The starting design is a minibinder that lies against a molecular chaperone from Acinetobacter, possibly a single domain of that protein.

Target sequence: MATDRESQFWINIQEIPPKPEVENTLQLAVRSKIKLFYRPKSVELELSDAVKQLRWYVEGNTLKLENKSPLFVTIGDLKLNNETQPVANMNHDMVAPFKTIDVLKNLPKNLSSISYTYINEYGGNTSMPAVALK

Starting binder: LLLAFEVELDGVPLDVVINQDTPQRQLVVFPGEPVEPNPRVTPVELDDGRKGLRVTGEEDGEIRRFLVWVEPADN

Here is the predicted structure of the unmutated complex.
Amino acid sequence: MATDRESQFWINIQEIPPKPEVENTLQLAVRSKIKLFYRPKSVELELSDAVKQLRWYVEGNTLKLENKSPLFVTIGDLKLNNETQPVANMNHDMVAPFKTIDVLKNLPKNLSSISYTYINEYGGNTSMPAVALK
Amino acid sequence: LLLAFEVELDGVPLDVVINQDTPQRQLVVFPGEPVEPNPRVTPVELDDGRKGLRVTGEEDGEIRRFLVWVEPADN
Repeated sequence: MATDRESQFWINIQEIPPKPEVENTLQLAVRSKIKLFYRPKSVELELSDAVKQLRWYVEGNTLKLENKSPLFVTIGDLKLNNETQPVANMNHDMVAPFKTIDVLKNLPKNLSSISYTYINEYGGNTSMPAVALK
Repeated sequence: LLLAFEVELDGVPLDVVINQDTPQRQLVVFPGEPVEPNPRVTPVELDDGRKGLRVTGEEDGEIRRFLVWVEPADN
């Protein structure tokens, strides 16, 4: 594992159903697959500080997100301009440490700002102030 | 129901706590974070030969069992 940034793993959890009393009864197992981020001790940065190191910008018709931090950041909801409904589909919603992603392609004309949430340490959304785009 | 168990990530043992009854989107783990262990955690071998855990929990007299395993992300 790297010592200067978070590493990602998956944790899988599958409930084992109890044995049915009647043979030939179908039992369905519930399975979850959850992102697991390992943060080394040498990385002394909180997620809320990492989000301040994000850079949003437009290149052509693509909304890009650069992560200058050593943490993974997952975007929850993304809203364009003053719209109240989040976009239905993002191209990518998670940016790895020190990477850039294309969040949306084929942007609408006259995009001037976005607002967004990130997924906090408790699994909920934390809202961020609107970002003016150039 | 909270499940508490120890996983190994690239040879590093780490304690994990998961609330099984609340949707979890992501978790962050730190070296040395204290975690109360689930008393009924047993190493097992998955059908494909990978290592996993059988985690047994009890809530309101009901026994619930879980198979848990970790895998690296493709990066």

The binder docks by pairing its strands with the target's. Its strand 3 makes backbone hydrogen bonds to target K35, F37 and R39, while strand 6 and the residue just beyond it run along target Q8 to I16. Between these pairings, binder F5, L9, I18 and L27 cover a hydrophobic surface that includes target F9, I11, I13, I34 and L36. Every structure and binding outcome here is a computer prediction, and none has been measured.

Each mutant is made from the running best, initially the starting design, and compared with it. Swaps always refer to binder residues.

## Mutant 1: V16Y

The V16Y variant, modelled against the target, shows essentially no change in affinity. Binder V16, in strand 2, only grazes target I11, whereas the larger tyrosine rests on both I11 and L36. Meanwhile binder L9 loses target M1 and L36, and binder D10 loses target F9. The ring seems to trade one set of contacts for another, and valine stays.

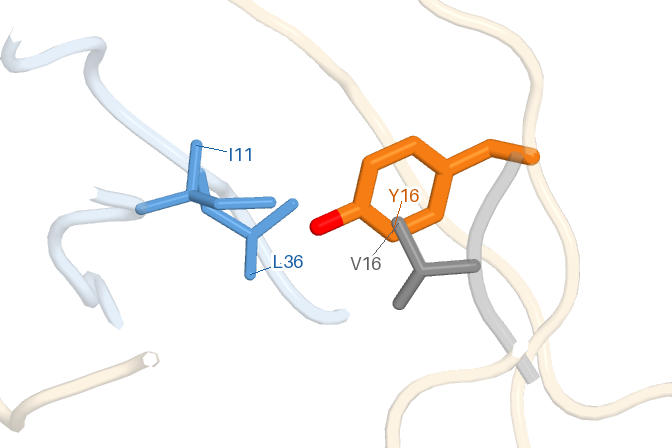
V16Y beside target I11 and L36, with the old side chain gray, the new one orange and target residues blue. Each close-up shows one of several predicted models, with close polar atoms joined by dashes; the text counts only contacts that most of the models share.

## Mutant 2: R25P

The R25P mutant should bind about as well as the running best. In the loop before strand 3, the arginine lies against target I119, while proline meets target G123 instead. Binder D10 gains a hydrogen bond to the backbone of target M1 and binder V12 reaches target Y38, but binder Q26 loses its bond to the I119 backbone, and binder L9 and D10 shed some packing. These changes appear to balance, and the swap is not kept.

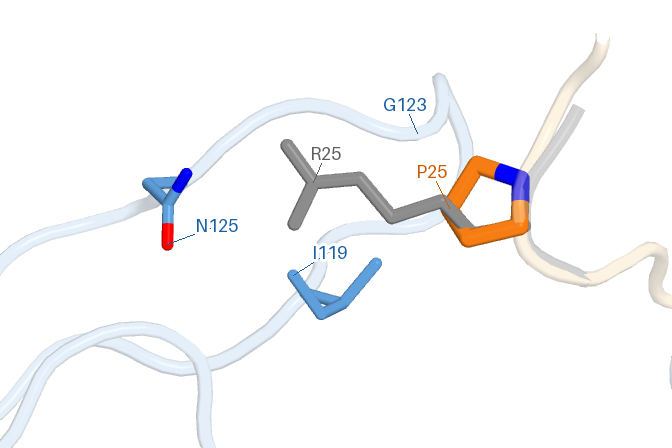
R25P with target I119, G123 and N125.

## Mutant 3: F30R

With F30R included, the binder is predicted to outbind the running best. Binder F30, just past strand 3, packs against target R39. Arginine keeps that packing and adds salt bridges to target E46 and E121. Placing one positive charge beside another has a cost, but the glutamates probably more than repay it. F30R joins the running best.

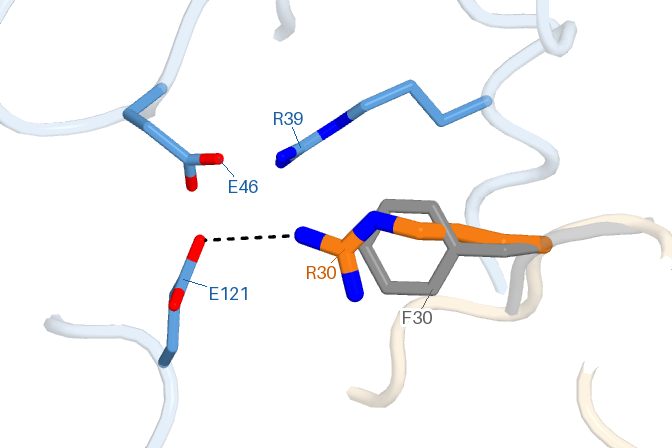
F30R among target R39, E46 and E121.

## Mutant 4: R30Y

Applied to the running best, R30Y is computed to disfavor binding. Tyrosine still leans on target R39 but forms neither salt bridge. Binder V70 picks up target F9, while binder L9 and L27 lose target L36 and binder V28 loses target F37. Both aromatic residues tried here fare worse than arginine, which suggests that charge is what this position rewards. R30 stays.

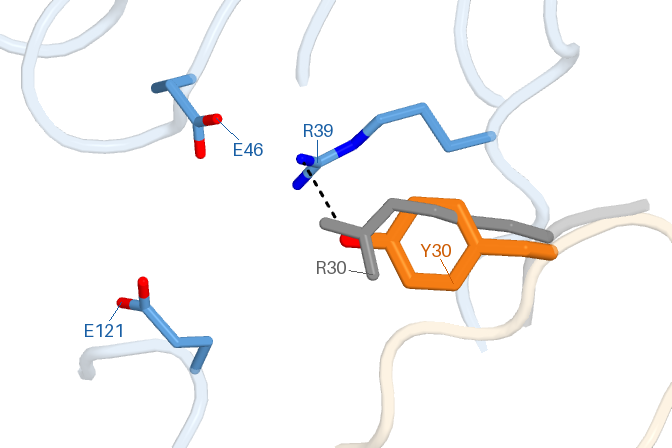
R30Y alongside target R39, E46 and E121.

## Mutant 5: P23D

P23D has no appreciable effect on predicted binding. Neither proline nor aspartate makes lasting contact with the target from this loop, so the new charge has no evident partner. Binder W69 loses its packing on target Q14, apparently at little cost. Proline is retained.

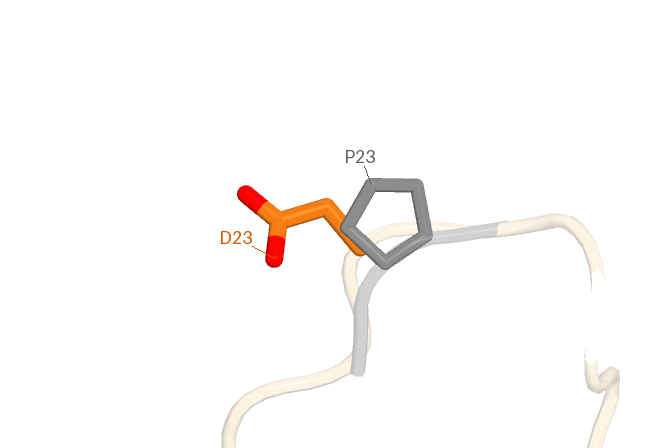
P23D, with no target residue near enough to draw.

## Mutant 6: P34K

One would expect the P34K variant to bind more tightly than the running best. Yet this loop position has no stable contact with the target before or after the swap, so the contacts do not explain the gain. A change in loop flexibility or overall charge is possible, but that is conjecture. P34K is carried forward.

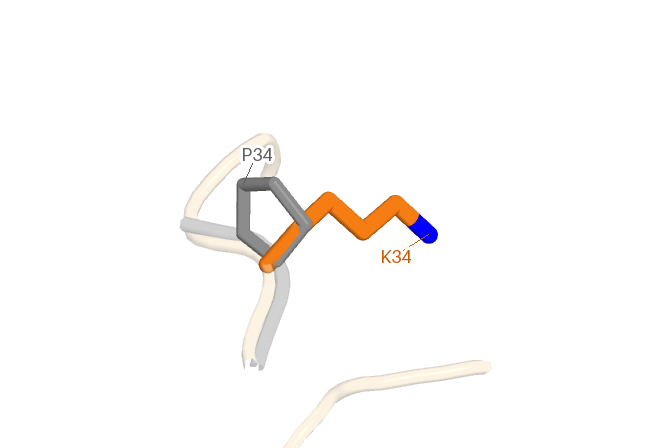
P34K, with no target residue within drawing range.

## Mutant 7: L27E

Modelled against the target, L27E gives a loss in affinity. Binder L27 does two jobs in strand 3: its backbone pairs with target K35 and F37, and its side chain covers target I34 and L36. Glutamate preserves the pairing but loses the side-chain packing. Binder I18 also loses target I11, and binder V28 loses target F37, although binder R25 gains a backbone bond to target K35. The likely lesson is that strand pairing cannot make up for a carboxylate placed on a hydrophobic patch. Leucine stays.

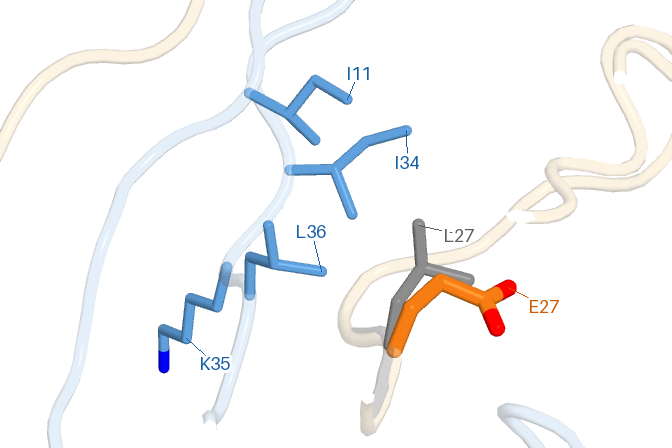
L27E facing target I11, I34, K35 and L36.

## Mutant 8: L9D

The L9D mutant should bind far less tightly than the running best. Binder L9, in strand 1, nestles among target M1, F9 and L36, and aspartate keeps only the contact with F9. Neighboring binder D10 lets go of target M1 and F9, and binder V29 loses target Y38, while binder V16 gains target I11. A short, charged side chain is costly to strip of water and covers nonpolar groups poorly, which probably loosens this whole corner. The swap is discarded.

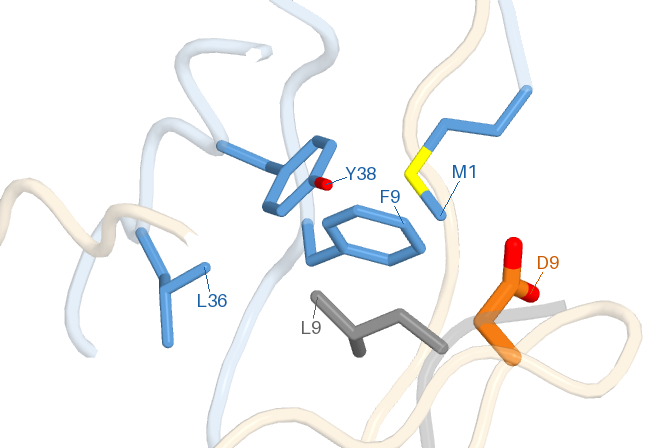
L9D with target M1, F9, L36 and Y38.

## Mutant 9: I18V

With I18V in place, the binder is expected to track the running best closely. Isoleucine in strand 2 touches target I11 and I13, while valine, one carbon smaller, reaches only I13. The side chain remains hydrophobic and other binder residues still cover target I11, which may be why the trim is tolerated. I18 remains.

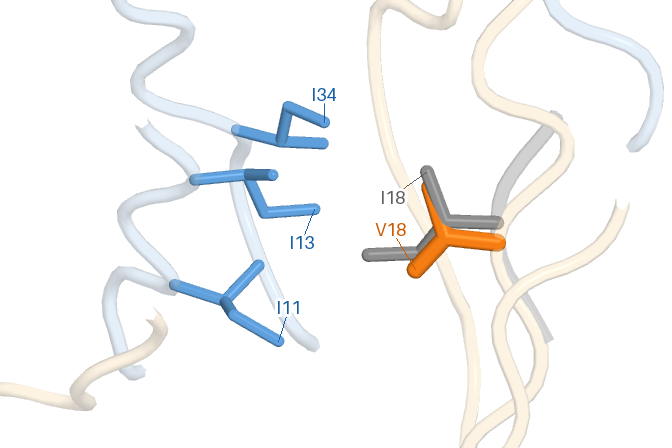
I18V near target I11, I13 and I34.

## Mutant 10: R25P

Applied to a running best that now carries F30R+P34K, R25P is predicted to be roughly binding-neutral. As before, the arginine's contact with target I119 gives way to a proline contact with target G123, this time without changes elsewhere. The two residues seem about equally acceptable, and arginine stays in the running best.

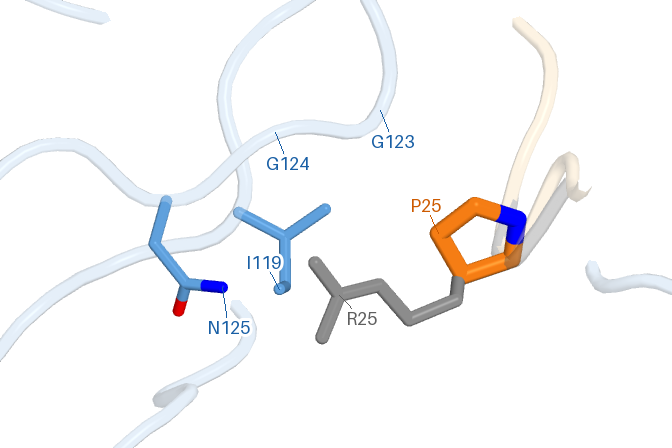
R25P next to target I119, G123, G124 and N125.

## Mutant 11: Q20M+R25P+P37L+V68A

Q20M+R25P+P37L+V68A improves predicted binding. In the loop after strand 2, binder Q20 only brushes target I13, whereas methionine settles onto it. Binder P25 exchanges target I119 for G123 and makes a backbone hydrogen bond with target K35. Binder position 37 has no persistent target contact as either proline or leucine. In strand 6, V68A gives up packing on target I11 and I13, leaving only glancing contact with N12 and I13. Elsewhere, binder I18 gains target I34 and binder Q26 packs against target K35.

Added hydrophobic cover and longer strand pairing are plausible contributors, but no single swap can take the credit, and R25P alone has been neutral. All four are carried forward.

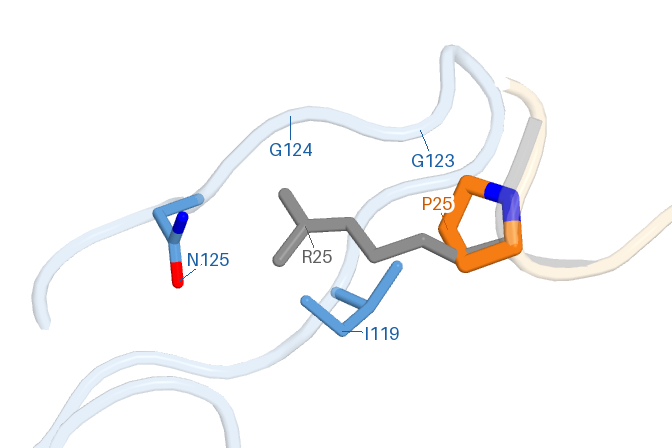
The R25P swap of this mutant, with target I119, G123, G124 and N125.

## Mutant 12: L27P

One would expect the L27P variant to bind about as tightly as the running best. Proline has no amide hydrogen to donate, and the backbone bond to target K35 disappears, but the bond to F37 and the packing on I34 and L36 survive. Nearby, binder Q24 gains target I119, binder P25 shifts from target G123 to I34, and binder V28 and P31 lose target F37 and K41, respectively.

Glutamate here kept the pairing and lost the packing, while proline keeps the packing and loses some pairing. Their outcomes suggest that nonpolar cover matters more at this position than a complete set of backbone bonds. Leucine is retained.

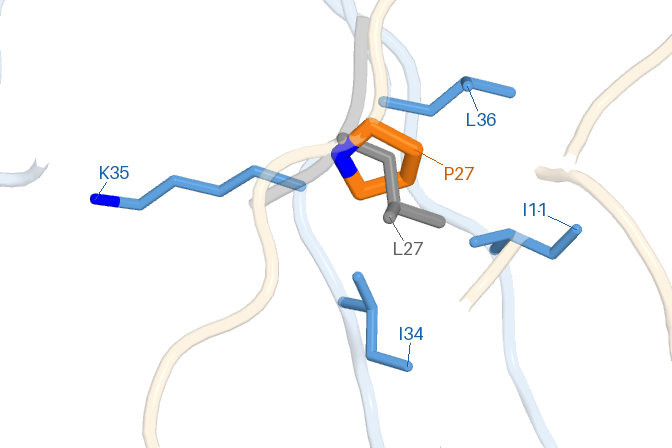
L27P against target I11, I34, K35 and L36.

## Mutant 13: E71N

For variant E71N, the prediction is a loss in affinity. Binder E71, in strand 6, pairs with the backbone of target W10, packs against that residue and forms a salt bridge with target K33. Asparagine keeps the backbone pairing and adds a hydrogen bond to target N12, but loses the packing and the salt bridge. Binder V70 gains target F9, while binder Q26 loses target K35. The shorter, neutral side chain seems a poor replacement for glutamate's reach and charge, so E71 stays.

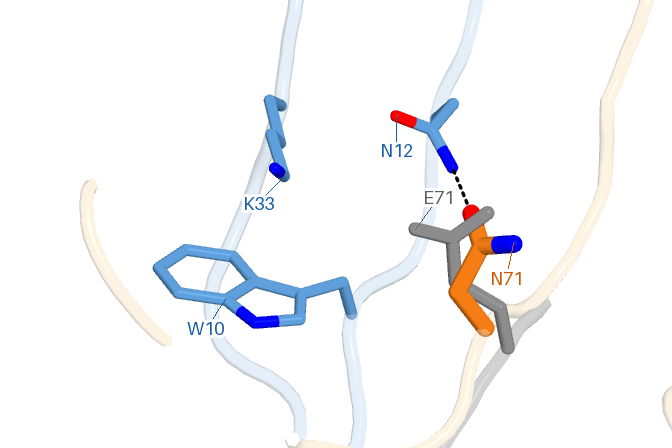
E71N with target W10, N12 and K33.

## Mutant 14: L9F+P25D+F66E+E71S

The L9F+P25D+F66E+E71S mutant should bind much more weakly than the running best. It cannot be placed reliably on the target, so only the old contacts can guide us. The swaps enlarge binder L9 in its hydrophobic niche, put a charge at binder P25 beside target G123, replace the binder F66 ring lying over target I13, Q14 and E15 with an acid, and remove the charge that pairs with target K33. Repulsion from target E15 is one possible problem, but the effects cannot be separated. None of the swaps is kept.

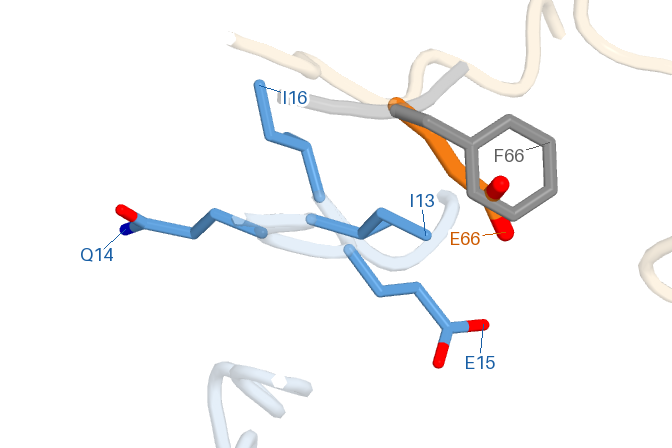
The F66E swap of this mutant, with target I13, Q14, E15 and I16.

## Mutant 15: F5K

As long as F5K is included, the binder is predicted to fall far short of the running best. Binder F5, in strand 1, sits on target I11 and I13, and with lysine there the complex has no dependable docked arrangement. A charge probably suits these isoleucines poorly, and losing the ring may also disturb the binder's own packing. Phenylalanine stays.

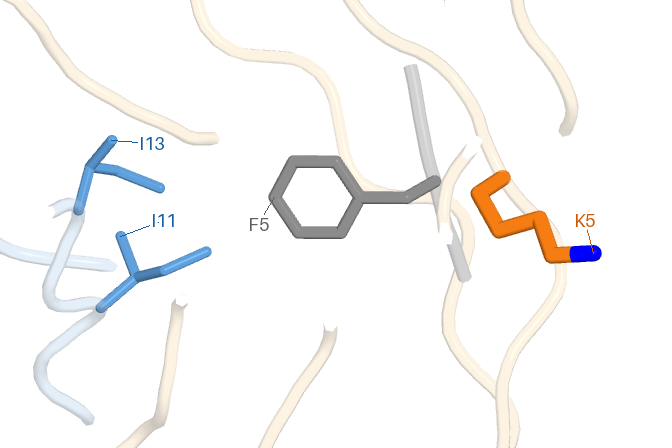
F5K near target I11 and I13, with the variant laid onto the earlier design's pose.

## Mutant 16: Q24L+P25L+F66M+A73F

Applied to the running best, Q24L+P25L+F66M+A73F strongly disfavors binding in the prediction, and its position on the target is uncertain. Before the swaps, binder Q24 skims target I34, binder P25 meets target K35 and G123, binder F66 covers target I13 to E15, and binder A73 pairs with and packs against target Q8. Every replacement is hydrophobic, so nonpolar character alone is evidently not enough. Poor shape fit may be involved, but no one swap can be blamed, and all are dropped.

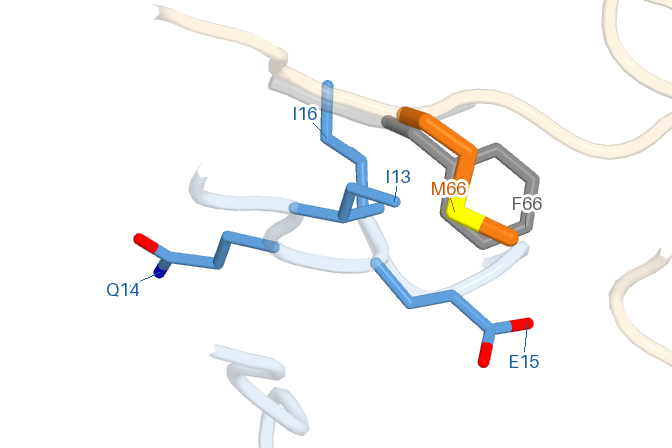
The F66M swap of this mutant, with target I13, Q14, E15 and I16.

## What the target wants

The best design overall is mutant 11, which differs from the start by Q20M+R25P+F30R+P34K+P37L+V68A and is predicted to bind far better, with a confidently modelled interface.

Final binder: LLLAFEVELDGVPLDVVINMDTPQPQLVVRPGEKVELNPRVTPVELDDGRKGLRVTGEEDGEIRRFLAWVEPADN

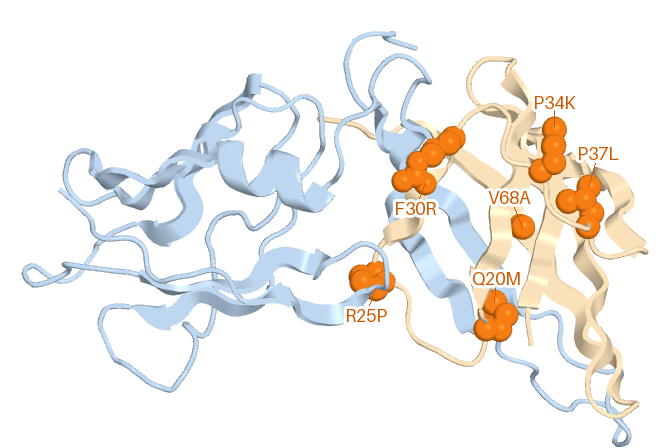
The final complex, with the target pale blue, the binder pale orange and side chains that differ from the start as orange spheres.

The predictions favor a binder that pairs strands with target Q8 to I16 and K35 to R39 and covers the surface between them with nonpolar side chains. That means phenylalanine at binder position 5 over target I11 and I13, leucine at 9 against target M1, F9 and L36, and leucine or proline at 27 over target I34 and L36. Isoleucine and valine serve about equally at binder position 18.

Around this core, the predictions favor charges with partners: binder R30, which in the final design bridges to target E121, and binder E71 against target K33. Binder K34 helps for reasons the contacts leave open, and binder M20, P25, L37 and A68 are supported as a group. Binder F66 is prudent to keep, although it was only changed alongside other residues.

The swaps to avoid are those that put charge into the hydrophobic core at binder positions 5, 9 or 27, or remove the salt bridges at 30 and 71.